# Editing a minibinder against a Streptomyces SsgA family regulator

The target is an SsgA family sporulation/cell division regulator from an unclassified Streptomyces.

Target sequence: MHGRLPGTPFPMDSSLTCPIASHLCVDALDLVIEAELSLTYTTKDPLSVTLTFPPPAAERAPTTWVFSRDLLAAGLRARTGEGDVVIRPNGPHRVLVTLTSPGGRVRGELEREQVEAFVRETYALLPVAEESAALGLDELVAALLSAP

Starting binder sequence: MERRFVDYKGFKFEVIKENGKLRIFRLNPRASIIFPRYAEKLRERGFKVEEKGKAFQVNSPSSKDSEIELEI

Backbone model:
Amino acid sequence: MHGRLPGTPFPMDSSLTCPIASHLCVDALDLVIEAELSLTYTTKDPLSVTLTFPPPAAERAPTTWVFSRDLLAAGLRARTGEGDVVIRPNGPHRVLVTLTSPGGRVRGELEREQVEAFVRETYALLPVAEESAALGLDELVAALLSAP
Amino acid sequence: MERRFVDYKGFKFEVIKENGKLRIFRLNPRASIIFPRYAEKLRERGFKVEEKGKAFQVNSPSSKDSEIELEI
């Protein structure tokens, strides 16, 4: 039993953060740089992952993107997504993540094995079968349908 | 027109009730991520759900990024 206690949140039930080696291409600058990104998963937001870029010197704040865990997992196998977030394999060792916003477009080549390990660890932390209970889908539907 | 804001477990929406329909705007990336699954569940329960834009995660701090109409 890995430290699971009745009625207490355990660290494996809260968050997981992994450093990810990458090469970044900022389209407007036609520039490729090496960077260490981070991927974060928390059981409080079981459908999502967070990708954090180190702040460039000219940026006012670090860039953080939130997108679907399922999108990341599927993108490791085949080009997945349309528009703002597109993820695809890029050879046997890399995965390409393309992020588009009003503020700009960033493309990152991430180390495939590191992303794969991260994804596996998120599903070990919170399996798909436990997502619906964590989300309370019926309660959200009720909240959206409530009269003003 | 009736308008309210919903914050459910960090999923943020603006809900506008108009002409027997709910117009639901996803106000943060978490809301954008979850709503396609919620739309699917709503349809399974018999609601007619029309999407007026892609359900994308958008890193925008303060704008309405897309809307989904829900017929009630």

All structures and changes in binding described here come from computation, not from measurement.

## Round 1: Arg4→Tyr

What does Arg4→Tyr do in the binder's first strand?

Prediction: Computed affinity holds level, and the starting design remains the incumbent. Arg4 hydrogen-bonds to the backbone of target Ala143, Leu144 and Ser146 and rests against Pro148. The variant cannot be placed reliably, so the contacts do not explain the tie.

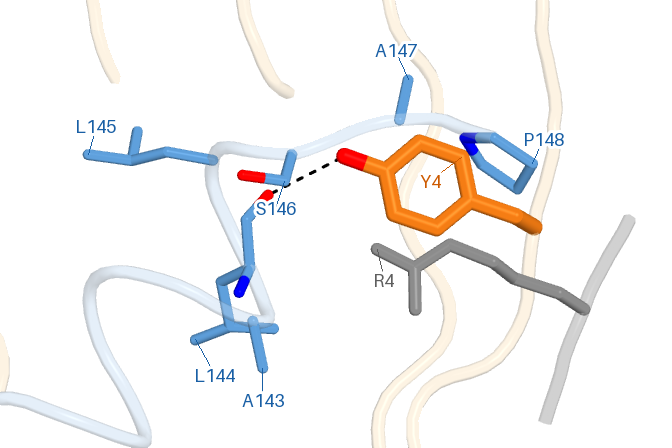
Arg4→Tyr, with the old side chain gray, the new one orange and target residues Ala143 to Pro148 blue. In every panel, a dashed line is a polar contact in that particular model; the text goes by what most predictions agree on, which may be fewer bonds.

## Round 2: Arg30→Ala

How does the binder fare with Arg30→Ala in its helix?

Prediction: Modelled affinity falls, so Arg30 stays. Arginine forms a salt bridge with target Asp45 that alanine cannot make. That loss is the likely cause, though the variant's pose is uncertain.

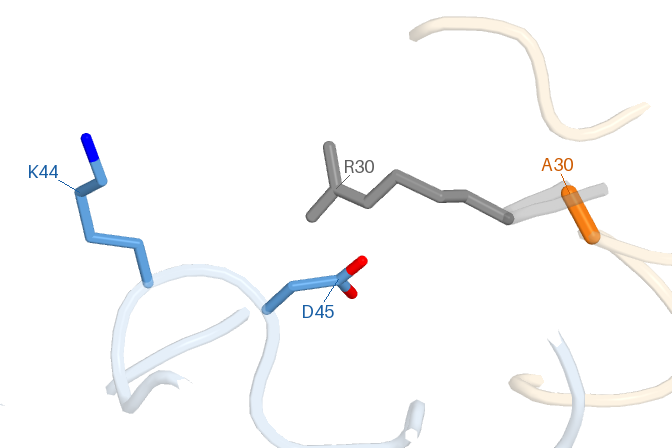
Arg30→Ala beside target Lys44 and Asp45.

## Round 3: Gln57→Ser

Does Gln57→Ser, in a binder loop, make a difference?

Prediction: Expected affinity is about the same, and the incumbent stands. Gln57 only grazes target Asp84, so there may be little to lose by shortening it. Where serine would sit is unclear.

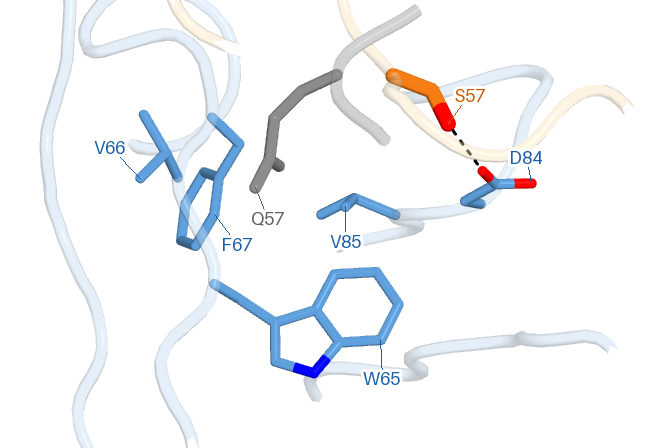
Gln57→Ser with target Trp65, Phe67 and Asp84.

## Round 4: Ile24→Met

What follows from Ile24→Met in the binder's third strand?

Prediction: The edit lowers predicted affinity and is dropped. Ile24 lies against target Leu144, while the variant has no dependable pose. A compact, branched side chain may suit this spot better than a long, flexible one.

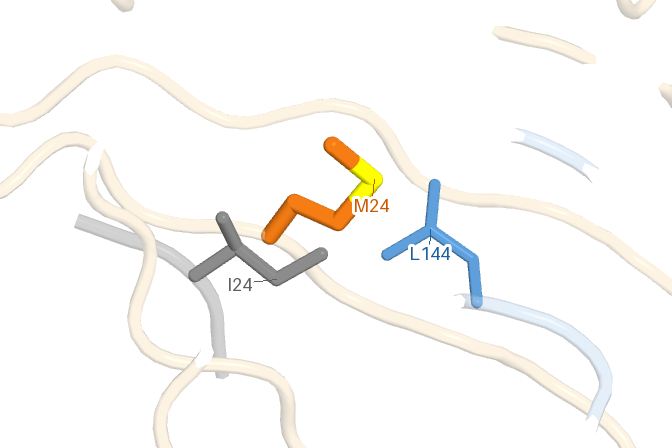
Ile24→Met next to target Leu144.

## Round 5: Phe11→Tyr

What happens when Phe11→Tyr adds a hydroxyl in the binder's second strand?

Prediction: Computed affinity rises, and this variant becomes the incumbent. Tyr11 keeps phenylalanine's contact with target Leu135 and adds packing and a hydrogen bond with Asp45. Binder Tyr8 also gains a hydrogen bond to the target's Leu135 backbone. The hydroxyl probably helps by reaching a polar partner while the ring keeps its hydrophobic one.

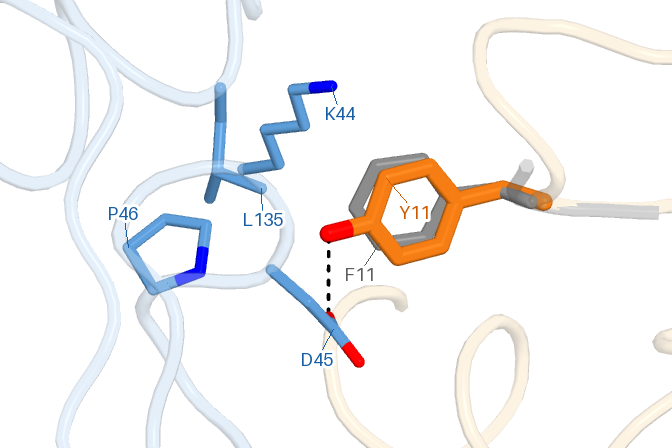
Phe11→Tyr with target Asp45 and Leu135.

## Round 6: Ile24→Glu

How does a negative charge in the binder's third strand, Ile24→Glu, compare?

Prediction: Modelled affinity drops, and isoleucine is retained. In this incumbent Ile24 only brushes target Leu144, and glutamate's placement is unresolved. Charge beside a leucine may be costly, but uncharged methionine also does worse, suggesting that shape or support of the strand matters.

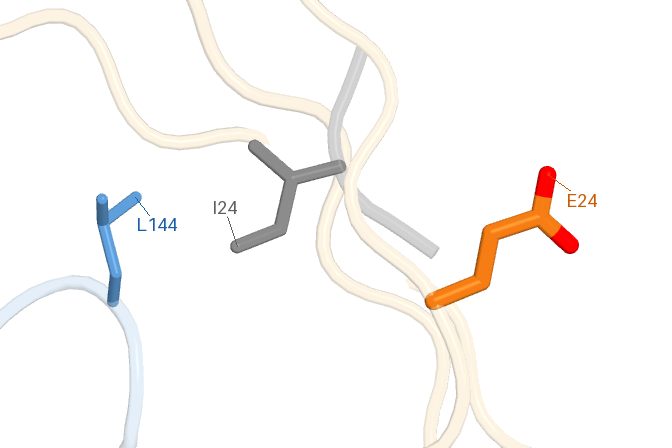
Ile24→Glu, laid onto the earlier design's pose, near target Leu144.

## Round 7: Lys9→Phe

What comes of placing an aromatic ring in a binder loop with Lys9→Phe?

Prediction: Expected affinity falls, leaving the incumbent in place. Lys9 has only glancing contact with target Ala134 and Leu135, and the variant yields no trustworthy pose. The contacts leave this result unexplained.

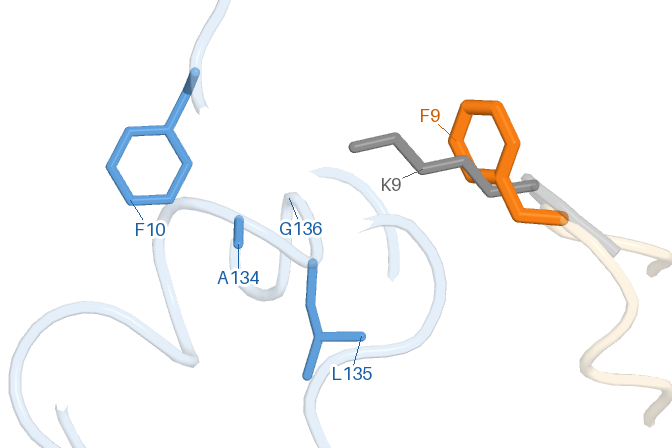
Lys9→Phe with target Phe10, Ala134 and Leu135.

## Round 8: Val58→Tyr

How does the binder respond to the bulkier loop residue of Val58→Tyr?

Prediction: Computed affinity hardly moves, so Val58 stays. Valine barely reaches target Asp84, whereas Tyr58 packs against Phe67 and Val85 and hydrogen-bonds through its backbone to Asp84. Other contacts come and go, with binder Tyr11 and Arg30 both losing their packing against target Asp45. Gains and losses may cancel.

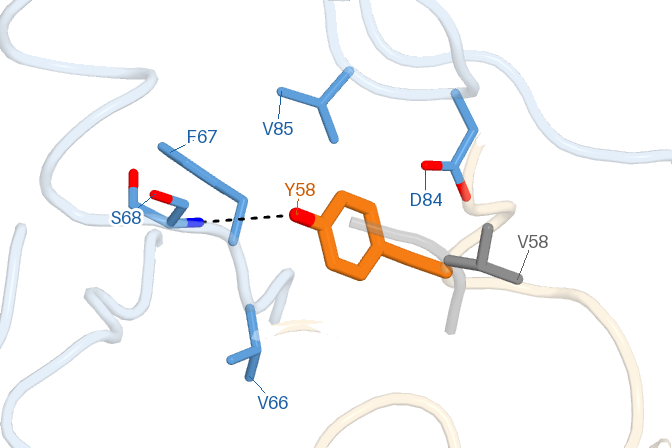
Val58→Tyr with target Phe67, Asp84 and Val85.

## Round 9: Tyr38→Ile

What is the effect of Tyr38→Ile in the binder's helix?

Prediction: A large rise in modelled affinity makes this the new incumbent. Tyr38 contacts target Leu140, Val141 and Leu144, and Ile38 keeps just the two leucines. Binder Ile34 and Arg37 now pack against target Leu137, and Lys9 hydrogen-bonds to the target's Leu135 backbone, although Tyr11 loses its packing with target Asp45. The smaller, nonpolar side chain plausibly lets the helix settle better against this leucine-rich surface.

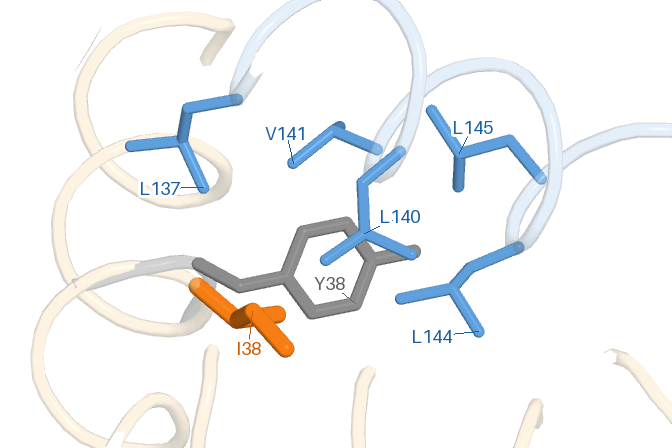
Tyr38→Ile among target Leu137, Leu140, Val141 and Leu144.

## Round 10: Lys17→Arg

Does exchanging one positive residue for another, Lys17→Arg, matter in the binder's second strand?

Prediction: Expected affinity rises, and Arg17 joins the incumbent. Lysine has no steady target contact, while arginine skims target Leu145, Ala147 and Pro148. Elsewhere, binder Phe56 and Asn59 gain hydrogen bonds to the target backbone and Tyr11 regains its packing, while the recent Lys9 and Ile34 contacts lapse. Arginine's own touch is so light that the benefit may be indirect.

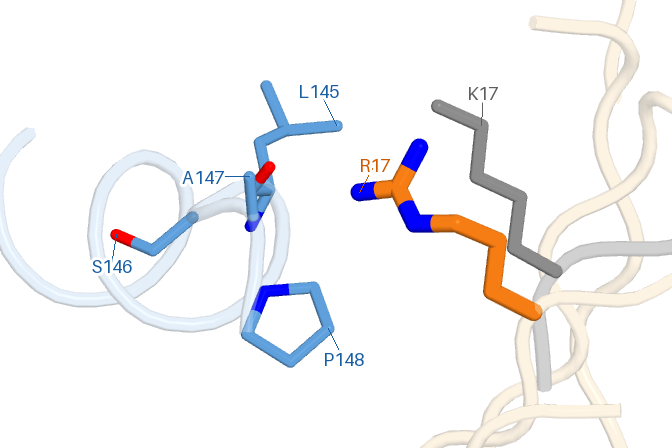
Lys17→Arg near target residues Leu145 to Pro148.

## Round 11: Lys9→Arg

What does the same exchange do in a binder loop, as Lys9→Arg?

Prediction: There is no clear change in computed affinity, and Lys9 remains. Lysine grazes target Ala134 and Leu135; arginine hydrogen-bonds to the backbone of both and of Lys44, and leans on Leu135. The cost of ordering a flexible side chain and removing its water may offset those bonds.

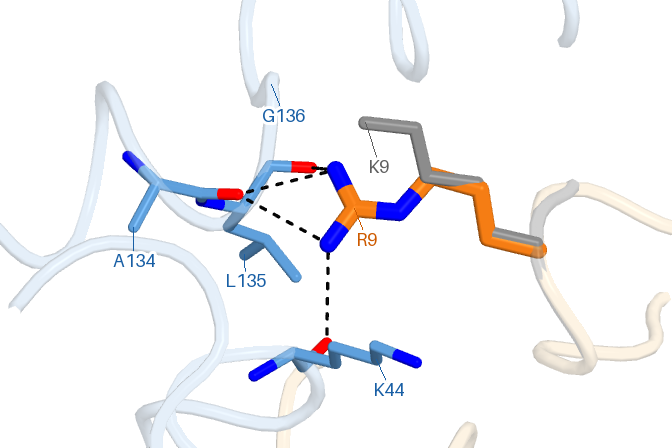
Lys9→Arg with target Lys44, Ala134 and Leu135.

## Round 12: Phe56→Asp

How does Phe56→Asp, an acid in place of a ring in a binder loop, turn out?

Prediction: Modelled affinity falls, and the edit is set aside. Phe56 rests on target Glu82 and shares a backbone-to-backbone hydrogen bond with Asp84. Aspartate instead bonds to the backbone of Glu82 and Gly83, and binder Arg30 loses its packing against target Asp45. Losing the ring probably hurts, perhaps compounded by repulsion from the acidic target loop.

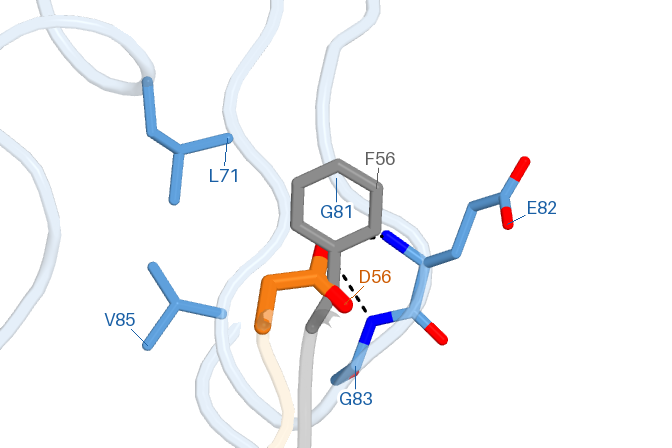
Phe56→Asp with target Leu71, Glu82 and Gly83.

## Round 13: Phe56→His

What about a smaller, more polar ring at that binder position, Phe56→His?

Prediction: Histidine also lowers expected affinity, so Phe56 is kept. The contacts with target Glu82 and Asp84 vanish with no steady replacement, and binder Tyr11 and Arg30 stop packing against target Asp45. Both edits here suggest a preference for a large hydrophobic ring.

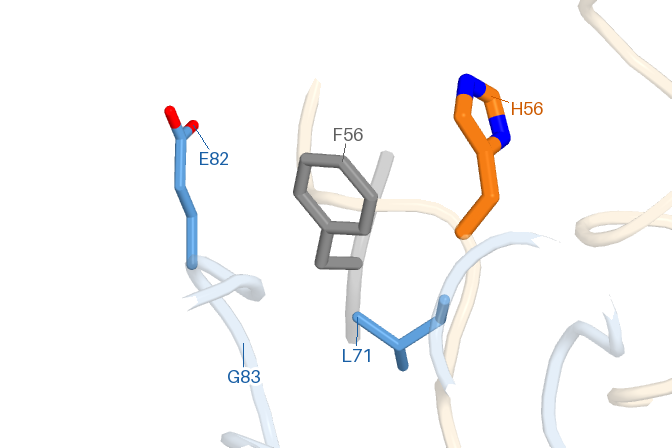
Phe56→His beside target Leu71, Glu82 and Gly83.

## Round 14: Asn59→Leu

What results when Asn59→Leu makes a binder loop residue nonpolar?

Prediction: Computed affinity stays about level, and the incumbent is unchanged. Leucine keeps the contact with target Trp65 and the backbone bond to Asp84, but trades asparagine's side-chain hydrogen bonds to Val66 and Asp84 for packing against Asp84 and Val85. Together with shifts elsewhere, the trade appears roughly even.

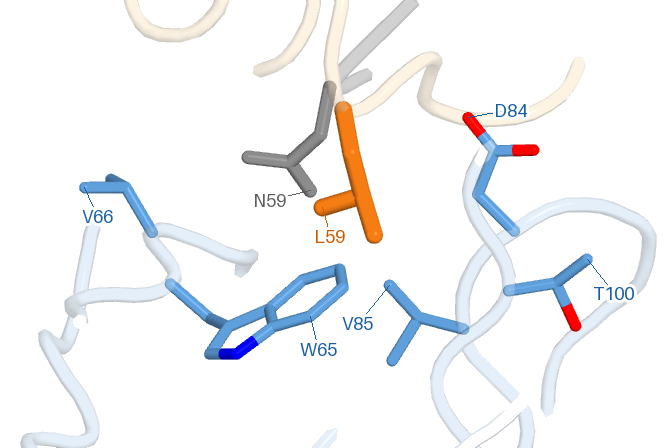
Asn59→Leu with target Trp65, Val66, Asp84 and Val85.

## Round 15: Ile33→Trp

How does the binder's helix take the larger side chain of Ile33→Trp?

Prediction: With tryptophan, modelled affinity falls, and Ile33 stays. Both residues touch target Leu47, Val66, Phe67 and Ser68, and tryptophan adds packing and a hydrogen bond with Ser48. However, binder Tyr11 and Arg30 lose packing against target Asp45, and Phe56 loses its backbone bond to target Asp84. The extra bulk may nudge the binder out of position.

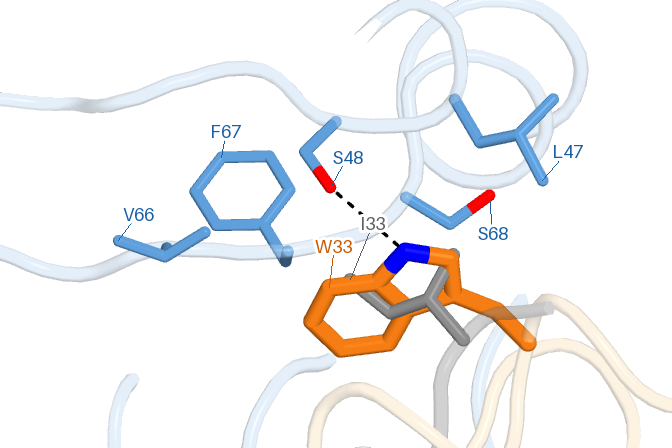
Ile33→Trp among target Leu47, Ser48 and Val66 to Ser68.

## Round 16: Phe13→Ser

What does Phe13→Ser do in the binder's second strand?

Prediction: Expected affinity declines, and the incumbent holds. Phe13 covers target Leu140 and Leu144, whereas serine scarcely reaches Leu144. Packing against target Asp45 and Leu137 also thins. A small polar residue likely leaves a gap over this hydrophobic patch.

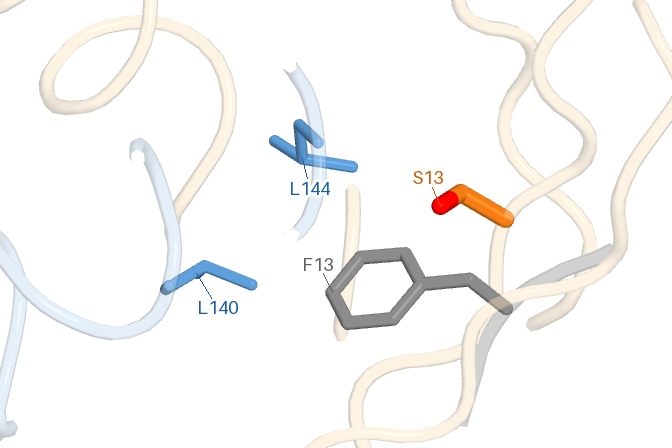
Phe13→Ser facing target Leu140 and Leu144.

## What does this target want from a binder?

The best design of the series carries Phe11→Tyr, Tyr38→Ile and Lys17→Arg, and its predicted affinity is far above that of the start.

Final binder sequence: MERRFVDYKGYKFEVIRENGKLRIFRLNPRASIIFPRIAEKLRERGFKVEEKGKAFQVNSPSSKDSEIELEI

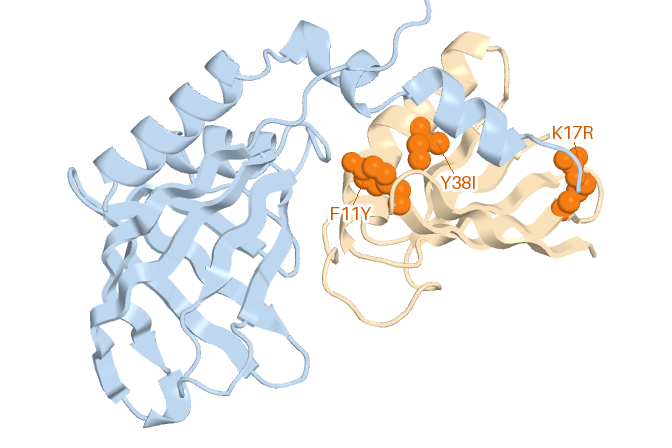
The whole final complex, with the target pale blue, the binder pale orange and the side chains that differ from the start as orange spheres.

The predictions favor a well-fitted hydrophobic center. Binder Phe13 and Ile38 cover target Leu140 and Leu144, with isoleucine at position 38 giving the largest step. Isoleucine is also preferred at binder position 24, beside target Leu144, and at position 33, against target Leu47 and Val66 to Ser68.

Around that center, they favor Tyr11 and a positive Arg30 as partners for target Asp45, phenylalanine at binder position 56 against target Glu82, and arginine over lysine at position 17, near the target's C-terminal end.

They disfavor methionine or glutamate at binder position 24, tryptophan at 33, phenylalanine at 9, alanine at 30, and smaller polar replacements for Phe13 or Phe56. Extra local contacts alone, as with binder Arg9 or Tyr58, are not enough to raise predicted affinity.